Designing a small protein binder for YxaF

How can a small protein hold on to a mostly helical surface crowded with charge? This site on YxaF, a putative bacterial HTH-type transcriptional regulator, sets acidic side chains and arginines around a leucine, a tryptophan and several histidines. A binder has to cover nonpolar surface while compensating any polar group it shields from water.

The target sequence: MSDRHDVVPILAGVFRDHGFDGSSLAVISRCTGLGKGSLYHYFPRGKQEMAEAVLDDVELWFHHNVFEPLRHGDDAASTTHDMFEQTARYFRSNRLVCLFGAFTLGLERATFSSRVATHFTQWIEALTPVLQRLGHGDSAAELAEEIVAGIQGALVLARAFDDATRFDRVLARLEASAARVSAGVHA

The starting binder, 63 residues long: MKKYNLRPLDDKENRKFARILRKYAKADDEEGFYKELKKALPGMDFRKAFSKFFKKMKKRLKR

The two are predicted to dock like this:
């Protein structure tokens, strides 16, 4: 069955490699193997609709695998660990690129700014109560923002140095900072 | 307290989930969405976790 679902993962790769601005219809046509008429059949509003479809898939992934587990996890320590594990798995499988982060950097950043802000706000807000339960109290929201920002920084550094192990090490340090209140009690 | 019976999905399951969501959101058929998810991804209860998400997706796909 030929359908739009099969195209969206290919589009995600194109946008990760070229950004929104750099993904001309010619580039998209070459990477997908679809002519312009077929692309407009699946995506009548063109490249913006293609990018929105890609972000919809990413948003679904994070909703199911990150945000809902944070909101409803029973044990705060394992919930936090699982978030880091799923985040690492996602980005390693996606070329160490966060499309929400990348779309804030292009000429079309205003087009996507609300969706990008909503994505990161949801992450911070879902993580904050988990960190409160871990014992961070009034510092939990600030730490949640530091963690979410740190993940973005880890991706930037890993790509800048072409070194995925740097991504892993930064995430491990971020996870350690989430756990530190418990570790400090042990000392 | 387990309010939602959700588990992590592998890459195949995530692609299937995305396909089902787009199909039923475009068709404006939320009950069909849950019915199909129950068959495709058994042992999880998606209704409470995804009701708001489905409505958002439906609205986007109308325009």
């Amino acid at each position: 069955m030929s359908d739009r679902h099969d195209v969206v993962p290919i589009l995600a790769g194109v946008f990760r490699d070229h950004g929104f601005d750099g993904s001309s219809l010619a580039v998209i046509s070459r990477c997908t193997g679809l002519g312009k008429g077929s692309l407009y059949h699946y995506f009548p509003r063109g490249k913006q609709e293609m990018a929105e479809a890609v972000l919809d898939d990413v948003e679904l992934w994070f909703h199911h695998n990150v945000f809902e587990p944070l909101r409803h996890g029973d044990d705060a320590a394992s919930t936090t660990h699982d978030m880091f594990e799923q985040t690492a798995r996602y980005f390693r499988s996606n070329r160490l690129v966060c499309l929400f982060g990348a779309f804030t950097l292009g000429l079309e950043r205003a087009t996507f700014s609300s969706r990008v802000a909503t994505h990161f706000t949801q992450w911070i807000e879902a993580l904050t109560p988990v960190l409160q339960r871990l014992g961070h109290g009034d510092s939990a929201a600030e730490l949640a923002e530091e963690i979410v920002a740190g993940i973005q920084g880890a991706l930037v550094l890993a790509r800048a140095f072409d070194d995925a192990t740097r991504f892993d090490r930064v995430l491990a340090r971020l996870e350690a900072s989430a756990a530190r209140v418990s570790a400090g009690v042990h000392a | 307290m387990k309010k939602y019976n959700l588990r992590p999905l592998d890459d195949k399951e995530n692609r299937k989930f995305a396909r089902i969501l787009r199909k039923y959101a475009k068709a404006d058929d939320e009950e069909g969405f849950y019915k199909e998810l129950k068959k495709a991804l058994p042992g999880m209860d998606f209704r409470k976790a995804f009701s708001k998400f489905f409505k958002k997706m439906k609205k986007r796909l109308k325009r």

Every structure and outcome here is computed, by comparing predicted interfaces, and none is measured. The binder meets the target through its N-terminal loop and its first and third helices. Each design is made from, and compared with, the incumbent: the best design so far.

1. Are Leu9Tyr and Arg60Gly likely to strengthen binding? No, they probably weaken it greatly. Loop residue Leu9 lies against the target's His64, while Arg60, in the third helix, forms salt bridges with the target's Asp56 and Glu59. The variant has no reliable docked structure. Glycine gives up those bridges and tyrosine adds bulk, but we cannot separate their effects.

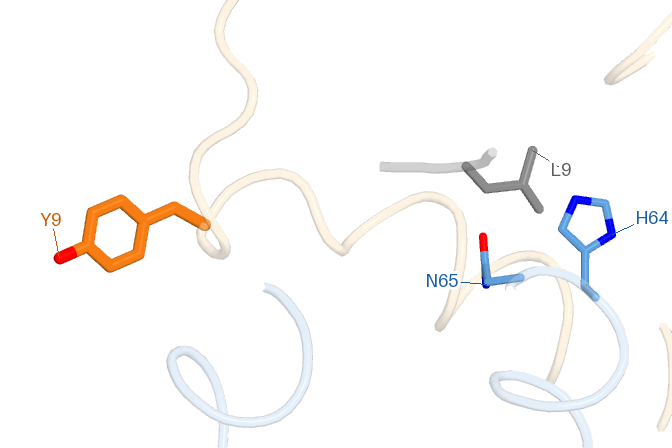
Leu9Tyr laid onto the earlier pose near the target's His64 and Asn65, with the old side chain gray, the new one orange and target residues blue. Here and below, any dashes link polar atoms that lie close in one sampled model; the text counts only contacts that most of the models share.

2. Would a design with Asn14Phe and Arg22Tyr outcompete the incumbent? No, plausibly it would lose by far. In the first helix, Asn14 hydrogen-bonds to the target's Asn65, and Arg22 pairs with the target's Asp57. Phenylalanine has no hydrogen-bonding group and tyrosine no charge, so either might explain why the placement becomes uncertain.

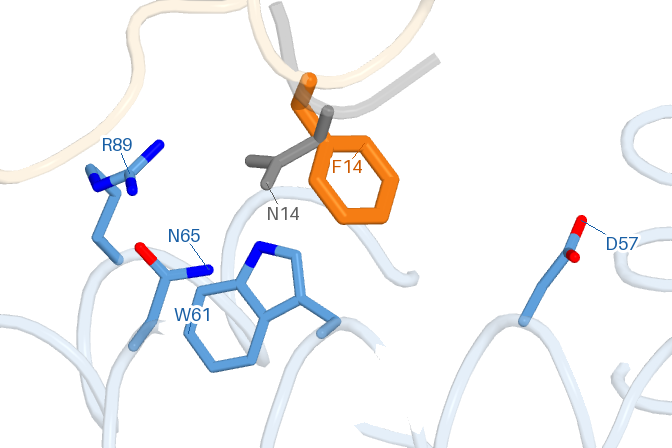
Asn14Phe laid onto the earlier pose near the target's Asp57, Trp61 and Asn65.

3. Is Phe50Gln predicted to harm binding? Yes, severely. Phe50, in the third helix, rests against the target's Leu60, His63 and His64, and with glutamine no convincing complex emerges. A flexible amide presumably cannot cover this patch as a flat ring does.

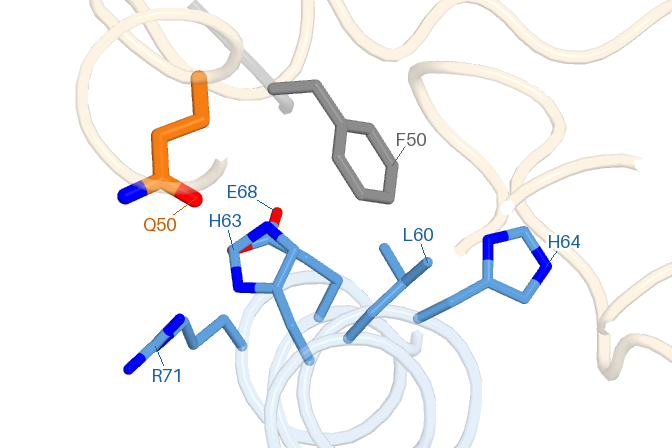
Phe50Gln laid onto the earlier pose near the target's Leu60, His63 and His64.

4. What does Arg60Asp do to predicted affinity? It falls steeply. Arg60 sits close to the target's like-charged Arg115, but also bridges to its Asp56 and Glu59. Aspartate would face those acids with a negative charge of its own, which probably explains the loss of a dependable binding position.

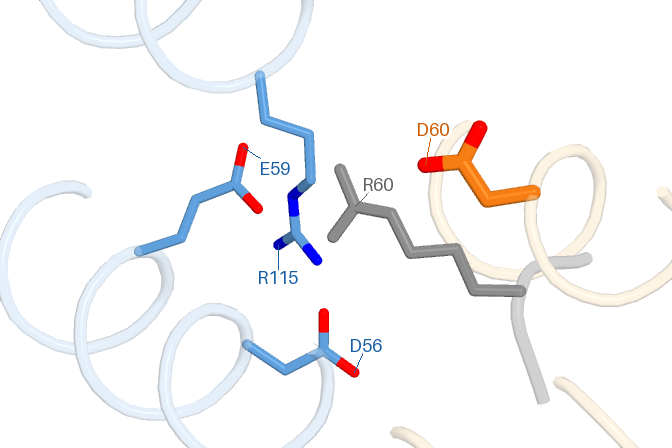
Arg60Asp with the target's Asp56, Glu59 and Arg115.

5. Are Arg15Thr and Ala18Phe likely to tighten binding? No, they probably loosen it drastically, leaving the docking unsettled. In the first helix, Arg15's backbone bonds to the target's His5, and Ala18 just grazes the target's His5, Asp57 and Leu60. Phenylalanine may crowd that space, or threonine may unsettle the helix.

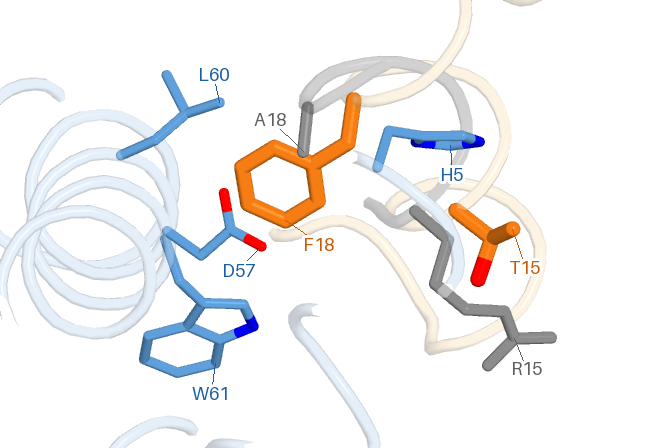
Ala18Phe and Arg15Thr with the target's His5, Asp57, Leu60 and Trp61.

6. Would Lys3Ile, Leu6Thr, Pro8Gly and Phe53Tyr together beat the incumbent? No, they are predicted to lose badly. In the loop, Lys3 and Pro8 only brush the target, but Leu6 leans on its His64 and Glu68. Phe53, in the third helix, covers the target's Glu59, Leu60 and His63. A floppier, less hydrophobic loop or an awkward hydroxyl could each leave the complex this poorly defined.

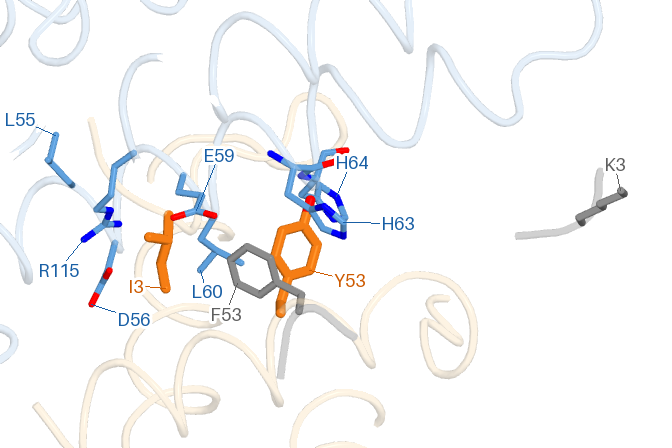
Phe53Tyr and Lys3Ile laid onto the earlier pose, with target residues including Glu59, Leu60 and His63.

7. Is Lys2Ile deleterious to binding? No, it is predicted to be neutral. Neither side chain makes lasting contact from this end of the loop, so the added hydrophobic surface apparently has nothing to cover. The starting design remains the incumbent.

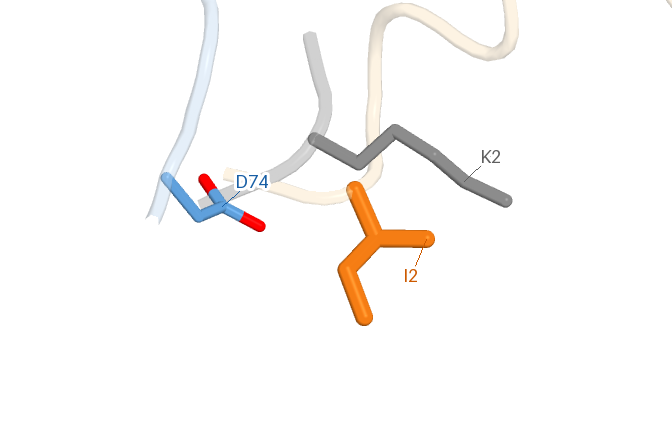
Lys2Ile with the target's Asp74.

8. How do Leu9Thr and Asn14Val affect computed affinity? It drops sharply, and no trustworthy arrangement remains. Threonine offers the target's His64 less nonpolar surface than leucine, and valine cannot reproduce asparagine's hydrogen bond to the target's Asn65. Either loss could be responsible.

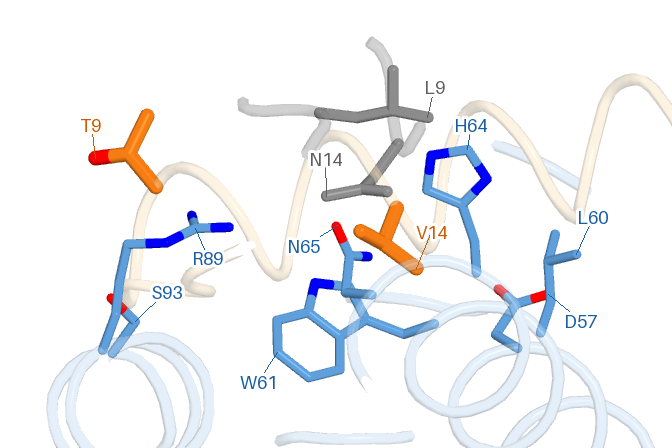
Leu9Thr and Asn14Val laid onto the earlier pose near the target's Trp61, His64 and Asn65.

9. Is Phe50Tyr likely to strengthen binding? Yes, likely by a wide margin. Tyrosine keeps the ring against the target's Leu60, His63 and His64 and adds a hydrogen bond to that His64. Since glutamine fares so poorly here, we can infer that polarity helps when it comes on a ring that preserves the packing. This design becomes the incumbent.

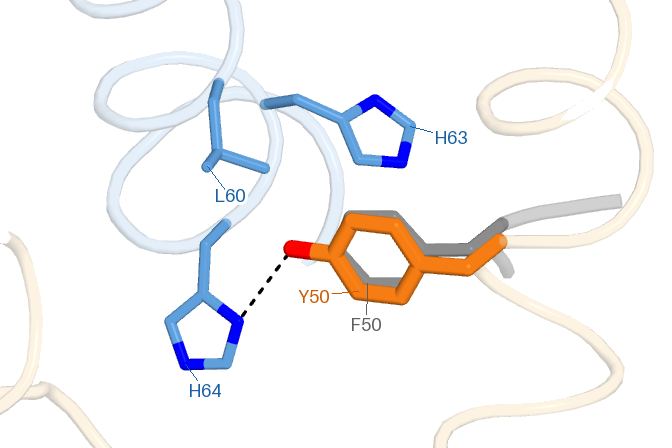
Phe50Tyr with the target's Leu60, His63 and His64.

10. Would Leu21Met, Arg22Lys, Met44Leu and Phe53Arg outcompete the incumbent? No, plausibly they would fall far behind, with no clear way to dock. Leu21, in the first helix, and Phe53 both contact the target's Leu60; Arg22 pairs with its Asp57; loop residue Met44 scarcely reaches its His64. Arginine in place of an interface ring is the harshest change, though it is only a suspect.

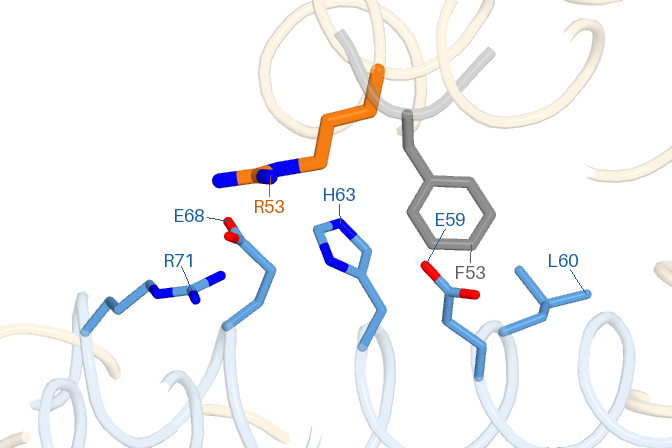
Phe53Arg laid onto the earlier pose near the target's Glu59, Leu60 and His63.

11. Are Phe17Lys, Arg19Lys, Ala49Val and Tyr50Glu expected to hurt binding? Yes, heavily. Phe17 and Tyr50 meet the target's Leu60 and His64, Arg19 pairs with its Asp6, and Ala49 bonds through the backbone to its His63. Swapping rings for charges plausibly ruins the central packing, but with the complex unresolved we cannot single out a mutation.

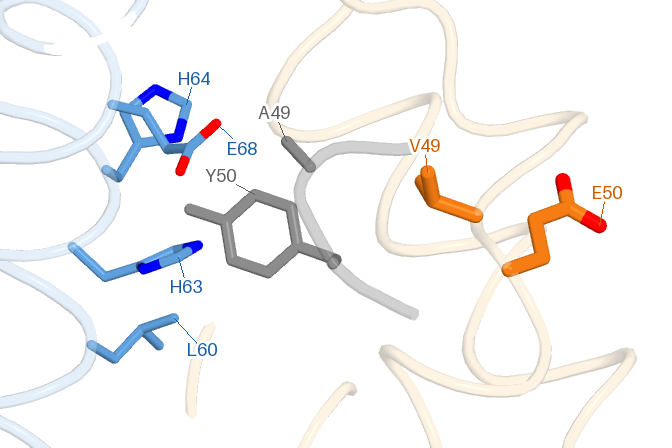
Tyr50Glu and Ala49Val laid onto the earlier pose near the target's Leu60, His63, His64 and Glu68.

12. What happens to modelled affinity with Tyr4Asn and Asp10Trp? It decreases greatly. In the loop, Tyr4 rests on the target's His72 and Asp10 lightly touches its Arg89. Losing the ring, or putting a bulky indole in place of a small acid, could account for the doubtful placement.

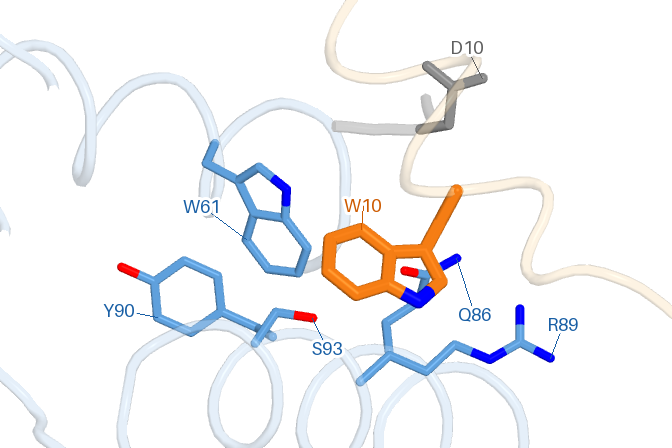
Asp10Trp with the target's Trp61, Gln86, Arg89 and Tyr90.

13. Are Leu9Lys, Asp10Gln, Phe46Asp and Phe53Val likely to improve binding? No, they probably weaken it greatly, and no credible complex forms. Leu9 and, marginally, Phe46 in the third helix touch the target's His64; both become charged. Asp10 loses its charge beside the target's Arg89, and valine offers the target's Leu60 less cover than Phe53. Any of these may contribute.

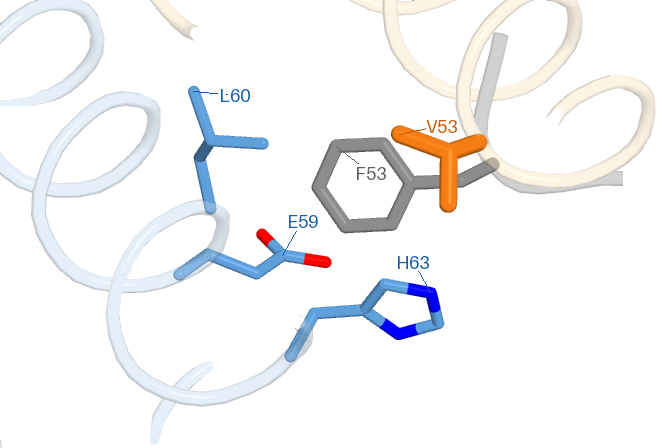
Phe53Val laid onto the earlier pose near the target's Glu59, Leu60 and His63.

14. Would a design with Asn14His and Asp28Gly outcompete the incumbent? Yes, plausibly by a long way. Asparagine touches the target's Trp61 and bonds to its Asn65. Histidine instead hydrogen-bonds to the side chain and backbone of the target's Asp57, and nestles against that residue, Leu60 and Trp61. Unlike phenylalanine or valine, it can both pack and hydrogen-bond. That makes it the likelier cause, although Gly28, in a loop with no stable target contact, could act indirectly. The gain comes despite Asp11 losing its salt bridge to the target's Arg89 and Arg60 its packing against the target's Arg115. Both mutations pass into the new incumbent.

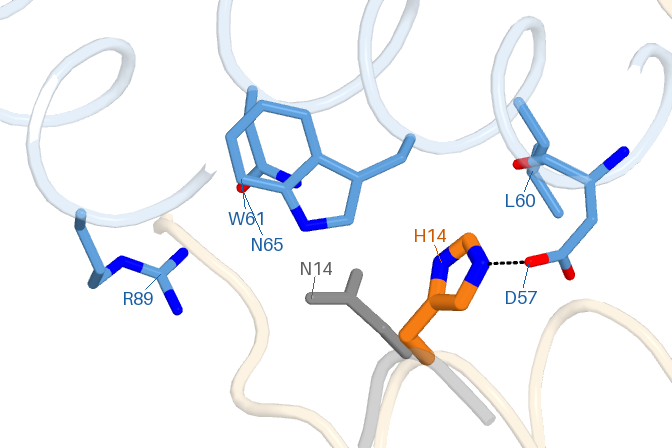
Asn14His with the target's Asp57, Leu60, Trp61 and Asn65.

15. Are Lys52Glu and Lys59Arg deleterious to binding? No, they are predicted to be neutral. Neither third-helix position holds a target contact, before or after. Elsewhere, His14 gains contact with the target's His64 while Leu6 and Arg7 lose it, and such shifts may cancel. The incumbent stays.

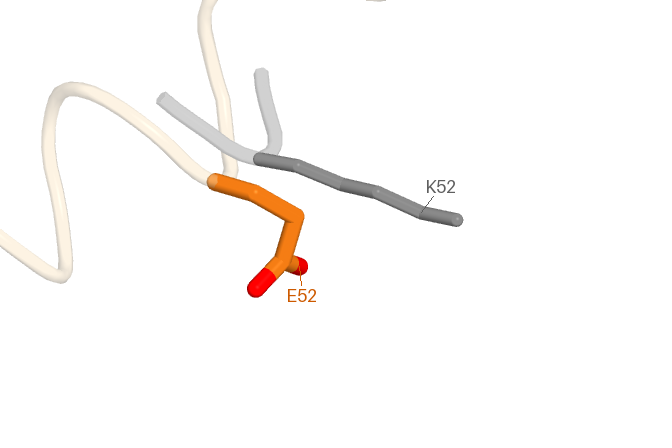
Lys52Glu, with no target residue close enough to be drawn.

16. How does Arg22His alter predicted affinity? Not discernibly. In this incumbent, Arg22 lies against the target's like-charged Arg4. Histidine replaces that pairing with a hydrogen bond and also touches the target's His5. The contacts look better, so they do not explain the tie, and the mutation is not kept.

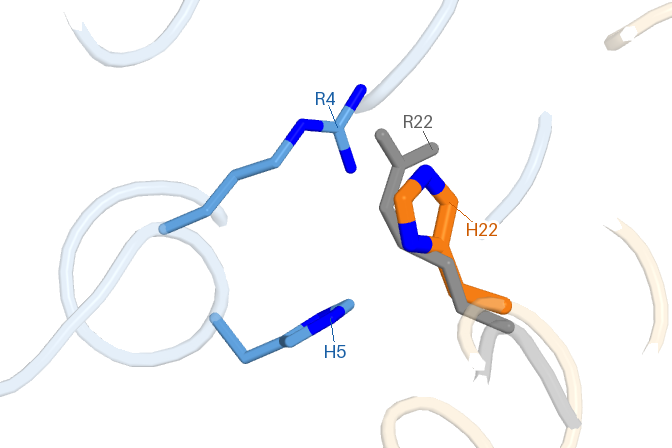
Arg22His with the target's Arg4 and His5.

17. Are Tyr4Phe, Phe17Leu, Lys38Glu and Lys62Asn likely to strengthen binding? Yes, likely, and by a clear margin. Phe4 still lies on the target's His72 and Leu17 on its Leu60, while positions 38 and 62, in the second and third helices, make no persistent contact. Leu6 gains packing against the target's Glu68, and Phe46 against its His64. The interface may settle more snugly, but no single mutation can take the credit. All four are kept.

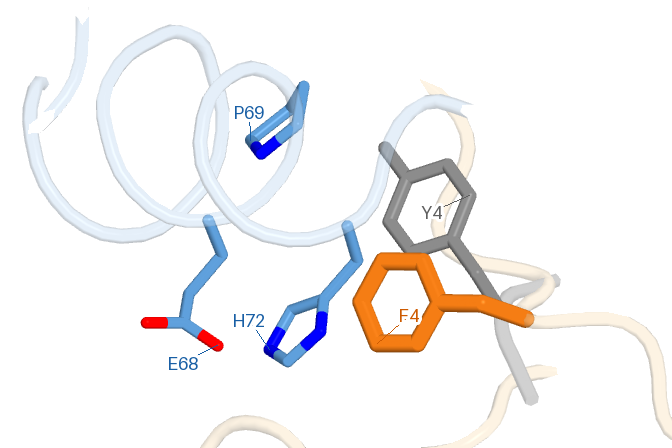
Tyr4Phe with the target's Glu68, Pro69 and His72.

That design is the best overall, with a confidently modelled interface and predicted binding far stronger than at the start. It carries Tyr4Phe, Asn14His, Phe17Leu, Asp28Gly, Lys38Glu, Phe50Tyr and Lys62Asn.

Its sequence: MKKFNLRPLDDKEHRKLARILRKYAKAGDEEGFYKELEKALPGMDFRKAYSKFFKKMKKRLNR

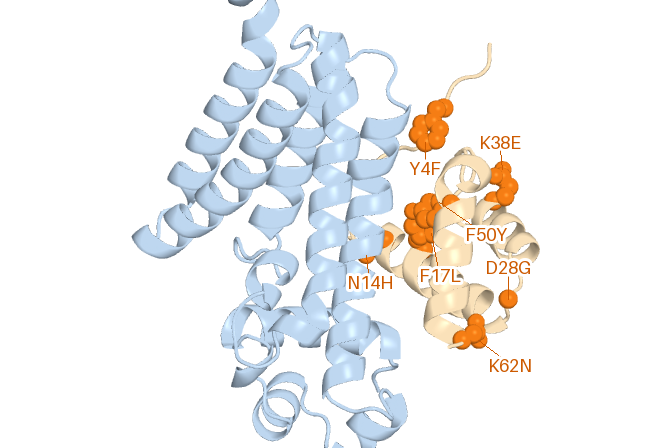
The whole final complex, with the target pale blue, the binder pale orange and side chains that differ from the start as orange spheres.

So what does this target want? The predictions favor covering its Leu60, His63 and His64 with nonpolar side chains and with rings that can also hydrogen-bond. The firmest case is tyrosine at binder position 50; histidine at 14, facing the target's Asp57, is strongly suggested. Around them the best model has leucines at 17 and 21 and phenylalanines at 46 and 53. Its loop keeps a ring at 4 for the target's His72 and leucines at 6 and 9 for the target's His64, though the evidence for these supporting residues comes from contacts and combined mutations.

The predictions also favor positive charge opposite the target's Asp56 and Glu59, supplied by the binder's Arg60 and, for the latter, Lys56. They argue against an acid at binder position 60, against losing the ring at 50 and, more tentatively, against putting charges into the central packing or extra bulk at 10 and 18. Changes confined to the noncontacting positions 2, 52 and 59 bring no predicted benefit.